Side-chain swaps in a nanobody against a DUF2693 domain-containing protein

The target is a DUF2693 domain-containing protein: MAIENRNQLSEIMNLAWQMVKRNGYTMSEALKVAWTNIKLLALLQKKIVEFYFKKTDGTLRQAFGTLKEGLIGEVKGTGRNLNDNLQVYWDTEKEEYRCFKKCNLVRFSK

The starting nanobody, numbered sequentially rather than by an antibody scheme: EVQLVESGGGVVQPGRSLRLSCAASGFTLSDDEMHWVRQAPGKGLEWIGNIENSGTTDYNPSLKSLVTISRDDSTNTLYLQMNSLRAEDTAIYYCARVGPTSPGDPGDYTLSWGKGTLVTVSS

Predicted structure:
Amino acid sequence: MAIENRNQLSEIMNLAWQMVKRNGYTMSEALKVAWTNIKLLALLQKKIVEFYFKKTDGTLRQAFGTLKEGLIGEVKGTGRNLNDNLQVYWDTEKEEYRCFKKCNLVRFSK
Amino acid sequence: EVQLVESGGGVVQPGRSLRLSCAASGFTLSDDEMHWVRQAPGKGLEWIGNIENSGTTDYNPSLKSLVTISRDDSTNTLYLQMNSLRAEDTAIYYCARVGPTSPGDPGDYTLSWGKGTLVTVSS
């Protein structure tokens, strides 16, 4: 898939490098996961997305989440990211903000 | 219920040191990833650093020489030591938790924030 703009390429490279440094990924593995994160973030701004990430016990978590204004509940917590390594989302099933480590993202459904 | 209460803020002269505390309840602090973050007036959030459940710390490179994060597992308390304080260190300081929403729910992370404690560096 073509990269949609030059800022997106820069974000992918920065995120991938962090995964190589911090999470022991090869650059090839890190680029794949970083690209998946950038695509997911774009969709989260538009709609509720089904996505999957590895939990702390190594098992797979299915989530349905969004960052689109109007779909986010009124609430406790904040949608603000702590740093570049975490992705915060509104979990529509749990009705609260949740987060996952970007290095653990596996896939999403369009 | 997860609760985080920061303390130790106040007015301090430039060049002085200050230690902030974050009292945690509703979870075991050493089981989760804990962070310090600050927000200066009119500015966005600035990540200071974290301590992982292993005890490994990581810091914002621009602040690394000025700060140390530690915890006391016996009192379930997180600390931020700040040295050589400057006027630009004036901010509200928050502790934050990344961890499970409840015991036995592995991998469902939530981000919980304290109320913050104000540090004013002023002569």
């Amino acid at each position: 898939m073509a990269i949609e703009n030059r800022n997106q390429l820069s974000e992918i490279m920065n995120l991938a490098w962090q995964m190589v440094k911090r999470n022991g990924y090869t650059m090839s593995e890190a680029l794949k996961v970083a690209w998946t994160n950038i695509k997911l973030l774009a969709l989260l701004q538009k709609k509720i997305v089904e996505f999957y990430f590895k939990k702390t016990d190594g098992t797979l978590r299915q989530a349905f989440g969004t960052l689109k204004e109007g779909l986010i509940g009124e609430v406790k917590g904040t949608g603000r990211n702590l740093n570049d390594n975490l992705q915060v989302y509104w979990d529509t099933e749990k009705e609260e903000y949740r987060c996952f480590k970007k290095c653990n993202l596996v896939r999403f459904s369009k | 219920e997860v609760q985080l209460v920061e303390s130790g803020g106040g007015v301090v002269q430039p060049g002085r040191s200050l230690r902030l505390s974050c009292a945690a309840s509703g979870f075991t602090l050493s089981d989760d990833e804990m962070h310090w973050v600050r927000q200066a007036p009119g500015k966005g959030l600035e990540w200071i650093g974290n301590i992982e459940n292993s005890g490994t710390t990581d810091y914002n490179p621009s602040l690394k020489s000025l700060v140390t994060i530690s915890r006391d597992d016996s009192t379930n308390t997180l600390y931020l030591q700040m040295n050589s304080l400057r006027a630009e260190d004036t901010a509200i300081y928050y502790c934050a938790r990344v961890g499970p929403t409840s015991p036995g729910d592995p991998g469902d992370y939530t981000l919980s924030w304290g109320k913050g404690t104000l540090v004013t560096v002023s002569s």

Every structure and effect on binding here is a computer prediction, not a measurement.

What does D108M+Y109H+L111F do to the binder? In its CDR3 loop, D108 forms salt bridges with target R61 and R98, Y109 pairs backbones with target C99, and L111 rests against target L82 and V88. The design ranks worse than the start, which remains the working design. No reliable pose emerges, so new contacts are unknown, but removing the charge between two arginines is a plausible cost.

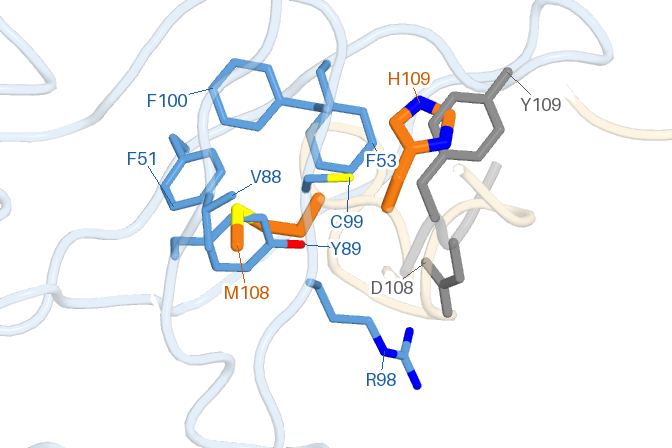
D108M and Y109H overlaid on the earlier pose near target F53, R98 and C99, with old side chains gray, new ones orange and target residues blue. Dashes in these pictures mark polar contacts in a single prediction; some don't hold up in repeat predictions, and the text doesn't count them.

How does E33D+G107E fare? E33 in CDR1 forms a salt bridge with target K101, while G107 in CDR3 grazes target F53, K55 and T56. The pair is computed to be unfavorable, and its placement is uncertain. Aspartate may be too short for the bridge, or the loop may need glycine's flexibility.

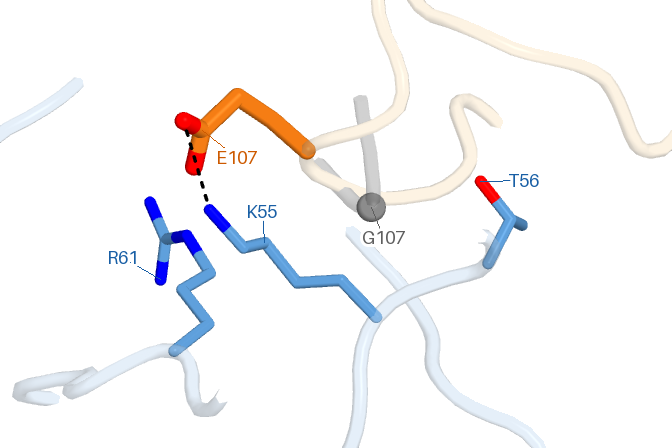
G107E beside target K55, T56 and R61.

What about G107D+T110S, which changes that glycine and a CDR3 threonine lightly touching target Y97, R98 and C99? It ranks worse, with no dependable pose. Although target K55 offers a nearby positive charge, an acid at binder position 107 may crowd or reshape the loop.

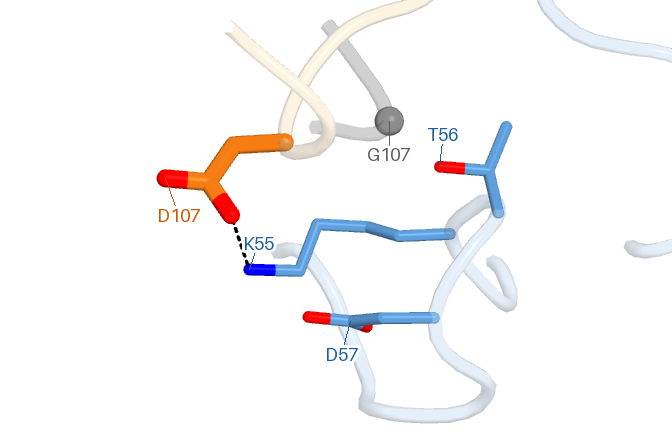
G107D near target K55, T56 and D57.

What follows from H35M+T101E+T110Y? H35 in CDR1 lies against target L82, T101 in CDR3 hydrogen-bonds to target R98, and T110 skims the same strand. The combination is computed to be unfavorable. Its contacts are unresolved, though two larger side chains may fit poorly along that strand.

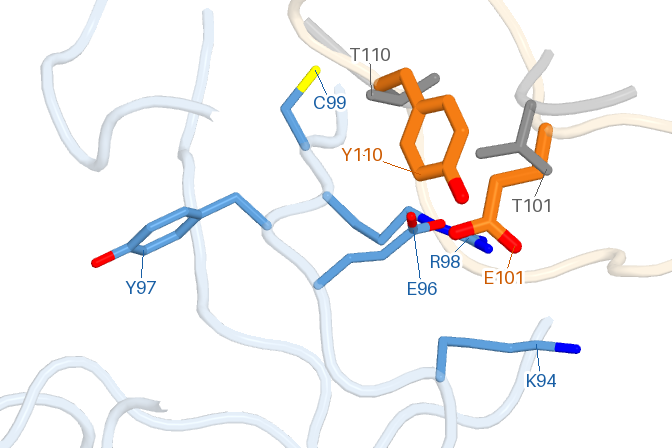
T101E and T110Y overlaid on the earlier pose near target E96, Y97 and R98.

Where does P100D+P106Y+T110K rank? Within CDR3, P100 has no lasting target contact, P106 brushes target K55, T56 and D57, and T110 brushes target Y97 through C99. It ranks about the same, so the working design stays. D100 finds no steady partner, Y106 makes backbone hydrogen bonds with target T56, and K110 forms a salt bridge with target E96. Binder D108 and Y109 also gain contacts, yet these additions do not explain the unchanged ranking.

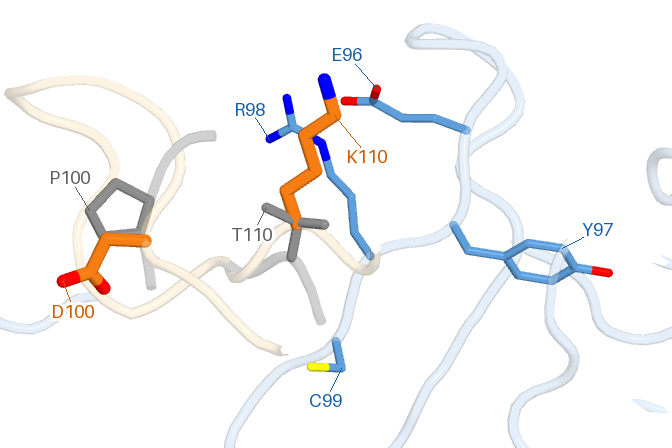
T110K and P100D with target E96, Y97, R98 and C99.

How does E33Y+G107Y+D108E compare? It replaces the glycine near target K55 and the acids paired with target K101, R61 and R98. The design ranks worse and cannot be placed with confidence. Glutamate keeps the charge at 108 but may overreach, and either tyrosine could also be responsible.

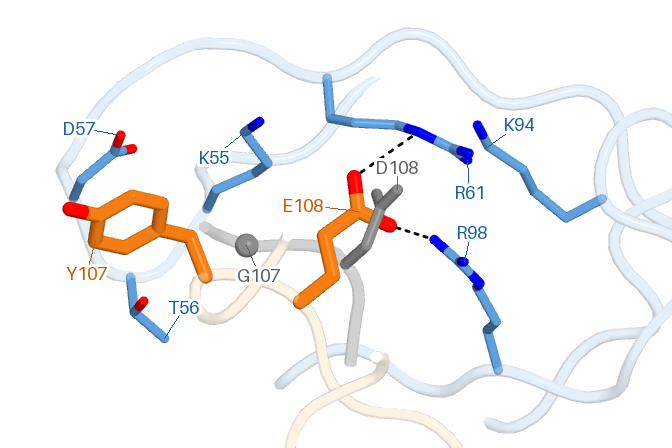
D108E and G107Y near target K55, R61 and R98.

What is the effect of T101S+D105K+G107Y? T101 hydrogen-bonds to target R98, D105 in CDR3 just reaches that arginine, and G107 sits by target K55. The set is computed to be unfavorable, without a trustworthy pose. Lysine may be repelled by this basic patch, and tyrosine may not fit where glycine does.

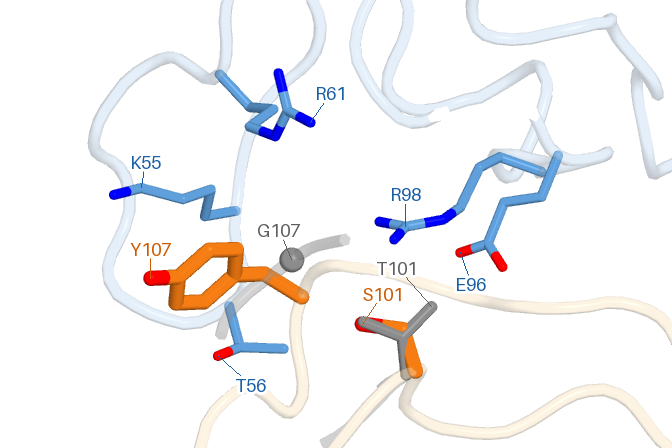
G107Y and T101S with target K55, T56 and R98.

What happens with P106L+G107E, where both original residues lightly touch target K55 and T56? The design ranks worse, and its contacts are uncertain. Proline followed by glycine often shapes a tight turn, which these swaps could disturb.

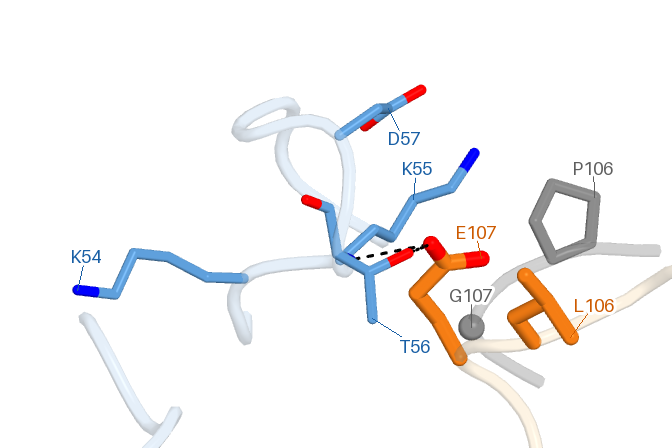
G107E and P106L beside target K55, T56 and D57.

How does E33Q+D58E+T101W turn out? E33 pairs with target K101, D58 in CDR2 grazes target R22, and T101 bonds to target R98. It is computed to be unfavorable, and no clear binding arrangement appears. The lost charge at 33 and the bulk of tryptophan are both possible causes.

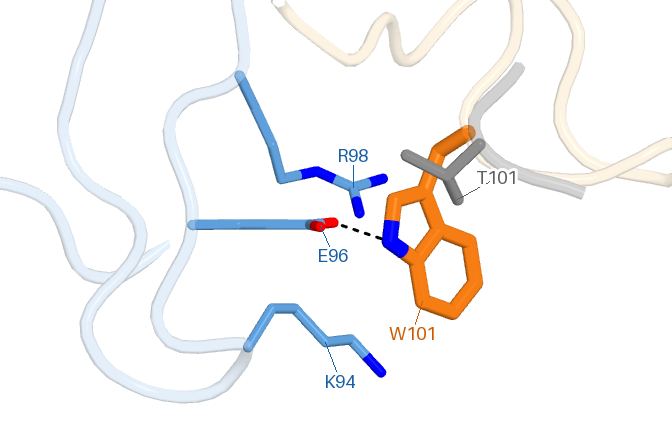
T101W near target K94, E96 and R98.

What comes of D58N+G107D+Y109F? D58 and G107 make glancing contacts around target R22 and K55, respectively, while Y109 lies against target C99. This design ranks worse and lacks a reliable pose. Phenylalanine could in principle keep tyrosine's backbone hydrogen bond, so suspicion leans toward the glycine swap, though nothing isolates it.

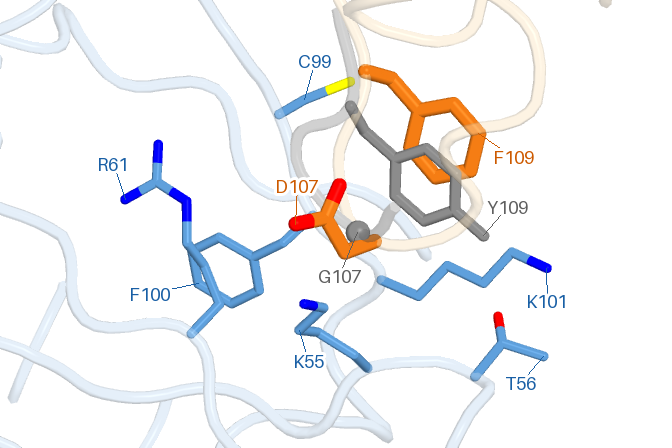
Y109F and G107D with target K55, C99 and K101.

And G107A+Y109W+T110S, which alters the glycine by target T56, the tyrosine bonded to target C99 and the threonine by target Y97? It is computed to be unfavorable, with its position on the target unsettled. Even alanine restricts the backbone more than glycine, but the larger ring at 109 could matter too.

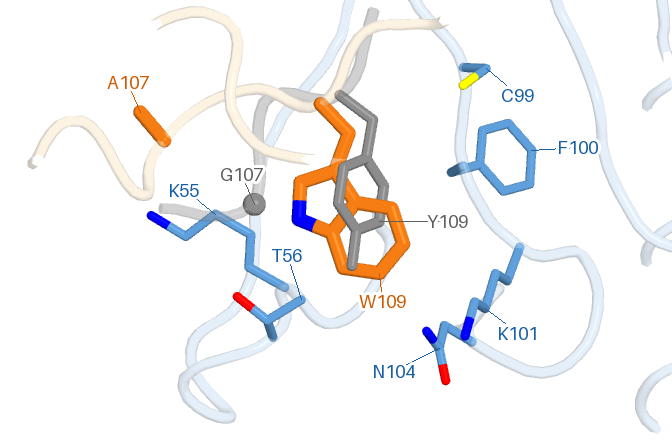
Y109W and G107A near target T56, C99 and K101.

Where does V98A+D108Y+T110I land? Binder V98 in CDR3 contacts target L86, D108 bridges target R61 and R98, and T110 skims target Y97 through C99. The design ranks worse. With no dependable pose, lost hydrophobic packing and lost salt bridges are only likely explanations.

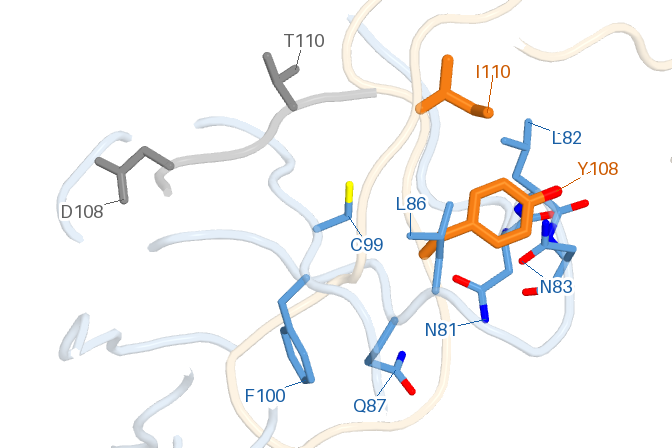
D108Y and T110I overlaid on the earlier pose, with target L82, L86 and C99.

What does H35Y+D108Q bring? H35 leans on target L82, and D108 pairs with the two target arginines. The swaps are computed to be unfavorable and leave the pose in doubt. Glutamine can hydrogen-bond but cannot form a salt bridge, and tyrosine may crowd the target leucine.

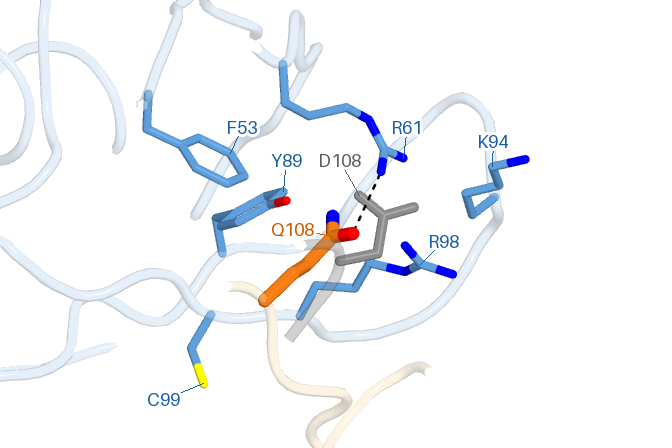
D108Q with target F53, R61, Y89 and R98.

How does A96V+T101N+D105N fare? A96, at the base of CDR3, just reaches target L82, while T101 hydrogen-bonds to target R98 and D105 grazes it. The design ranks better and becomes the working design, carrying all three swaps forward. N105 now hydrogen-bonds to target K55, and binder L111 gains packing against target R98 and C99. V96 still touches target L82 only lightly, and N101 gives up the hydrogen bond for faint contact with target E96 and R98. The new bond and closer packing may outweigh that loss, though no single swap can be credited.

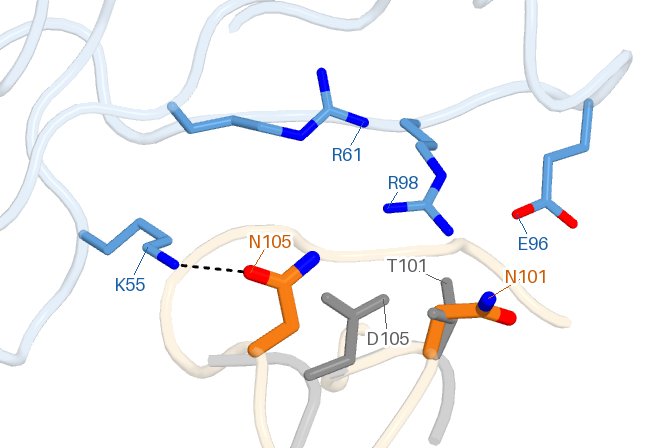
T101N and D105N near target K55, E96 and R98.

What happens with N101L+D108S+Y109R? N101 brushes target E96 and R98, D108 bridges target R61 and R98, and Y109 bonds to target C99 while resting against target K101. It ranks far worse than the working design, with no credible pose. Removing an acid and adding an arginine probably suits this positively charged surface poorly.

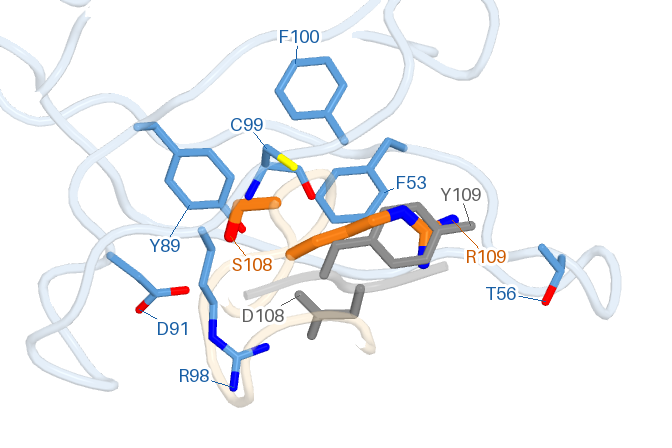
Y109R and D108S overlaid on the earlier pose near target F53, R98 and C99.

What about P100D+S102D, at two CDR3 positions without steady target contact? It ranks far better, and both swaps join the working design. D102 packs against target K55 and forms a salt bridge with it, while D100 still has no steady partner. Binder N105 gains packing against target K55 and a hydrogen bond to the backbone of target T56. Framework L45 shifts from target T78 to R80, and binder T110 and L111 lose their packing against target R98. The new charge pair is a likely contributor, but replacing the proline may also let the loop settle differently.

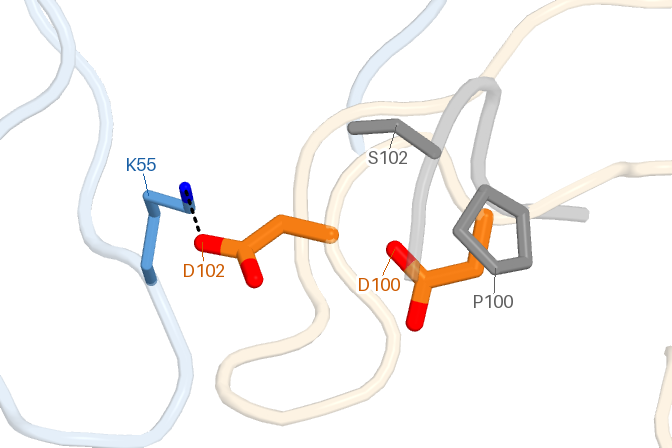
S102D and P100D with target K55, the earlier binder overlaid on the new pose.

How does P106E+D108M compare? In the working design, P106 makes backbone hydrogen bonds with target T56, and D108 touches target F53 while bridging target R61 and R98. The pair is computed to be unfavorable and is not kept. E106 retains a backbone bond to target T56, and M108 contacts target F53, R61, D91, K94 and R98 without salt bridges. Binder D102 leaves target K55 to pair with target K94 and R98, and binder N105 loses its packing against target K55. Broader packing apparently does not make up for the original charge pairs.

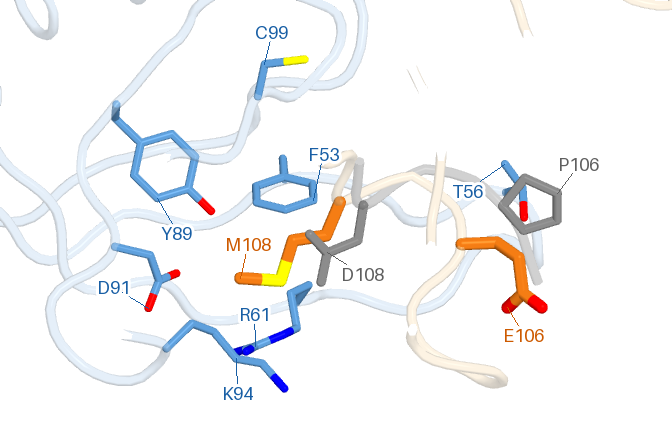
D108M and P106E near target F53, T56, R61 and K94.

The best design overall carries A96V+P100D+T101N+S102D+D105N and ranks far better than the start, with a moderately confident predicted interface: EVQLVESGGGVVQPGRSLRLSCAASGFTLSDDEMHWVRQAPGKGLEWIGNIENSGTTDYNPSLKSLVTISRDDSTNTLYLQMNSLRAEDTAIYYCVRVGDNDPGNPGDYTLSWGKGTLVTVSS

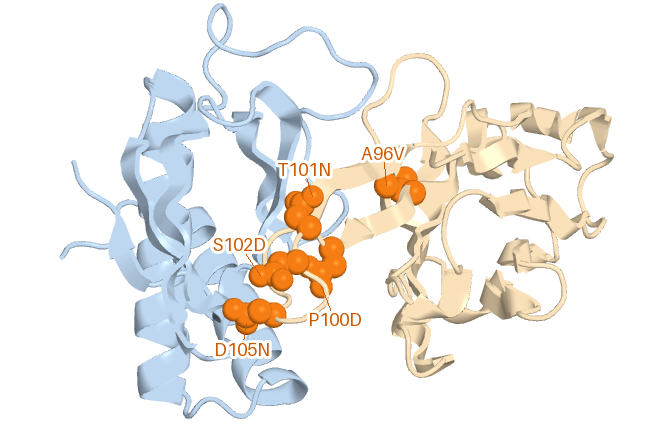
The whole final complex, with the target pale blue, the binder pale orange and side chains that differ from the start as orange spheres.

Against this target, the predictions favor a CDR3 with well-placed acids: D108 between target R61 and R98, and D102 against target K55. They also favor a neutral polar side chain at 105, where asparagine hydrogen-bonds to target T56, D57 and T59. Binder P106 and Y109 supply backbone bonds to target T56 and C99, respectively, while the small polar N101 and T110 meet target R98 and E96. A largely hydrophobic and aromatic patch completes the interface, with binder H35, W47, V96 and W113 around target L82, L45 against target R80, and L111 against target V88 and C99.

The predictions disfavor every design that replaces binder G107, D108 or Y109, so glycine, aspartate and tyrosine are the cautious choices there. The same goes for keeping binder H35 and E33, although the salt bridge of E33 is not among the final contacts. These swaps always come with others, so their individual costs remain inferred. Negative charge alone is not enough, as designs with an acid at 107 rank worse, and it appears most useful where it reaches a basic partner without disturbing the loop.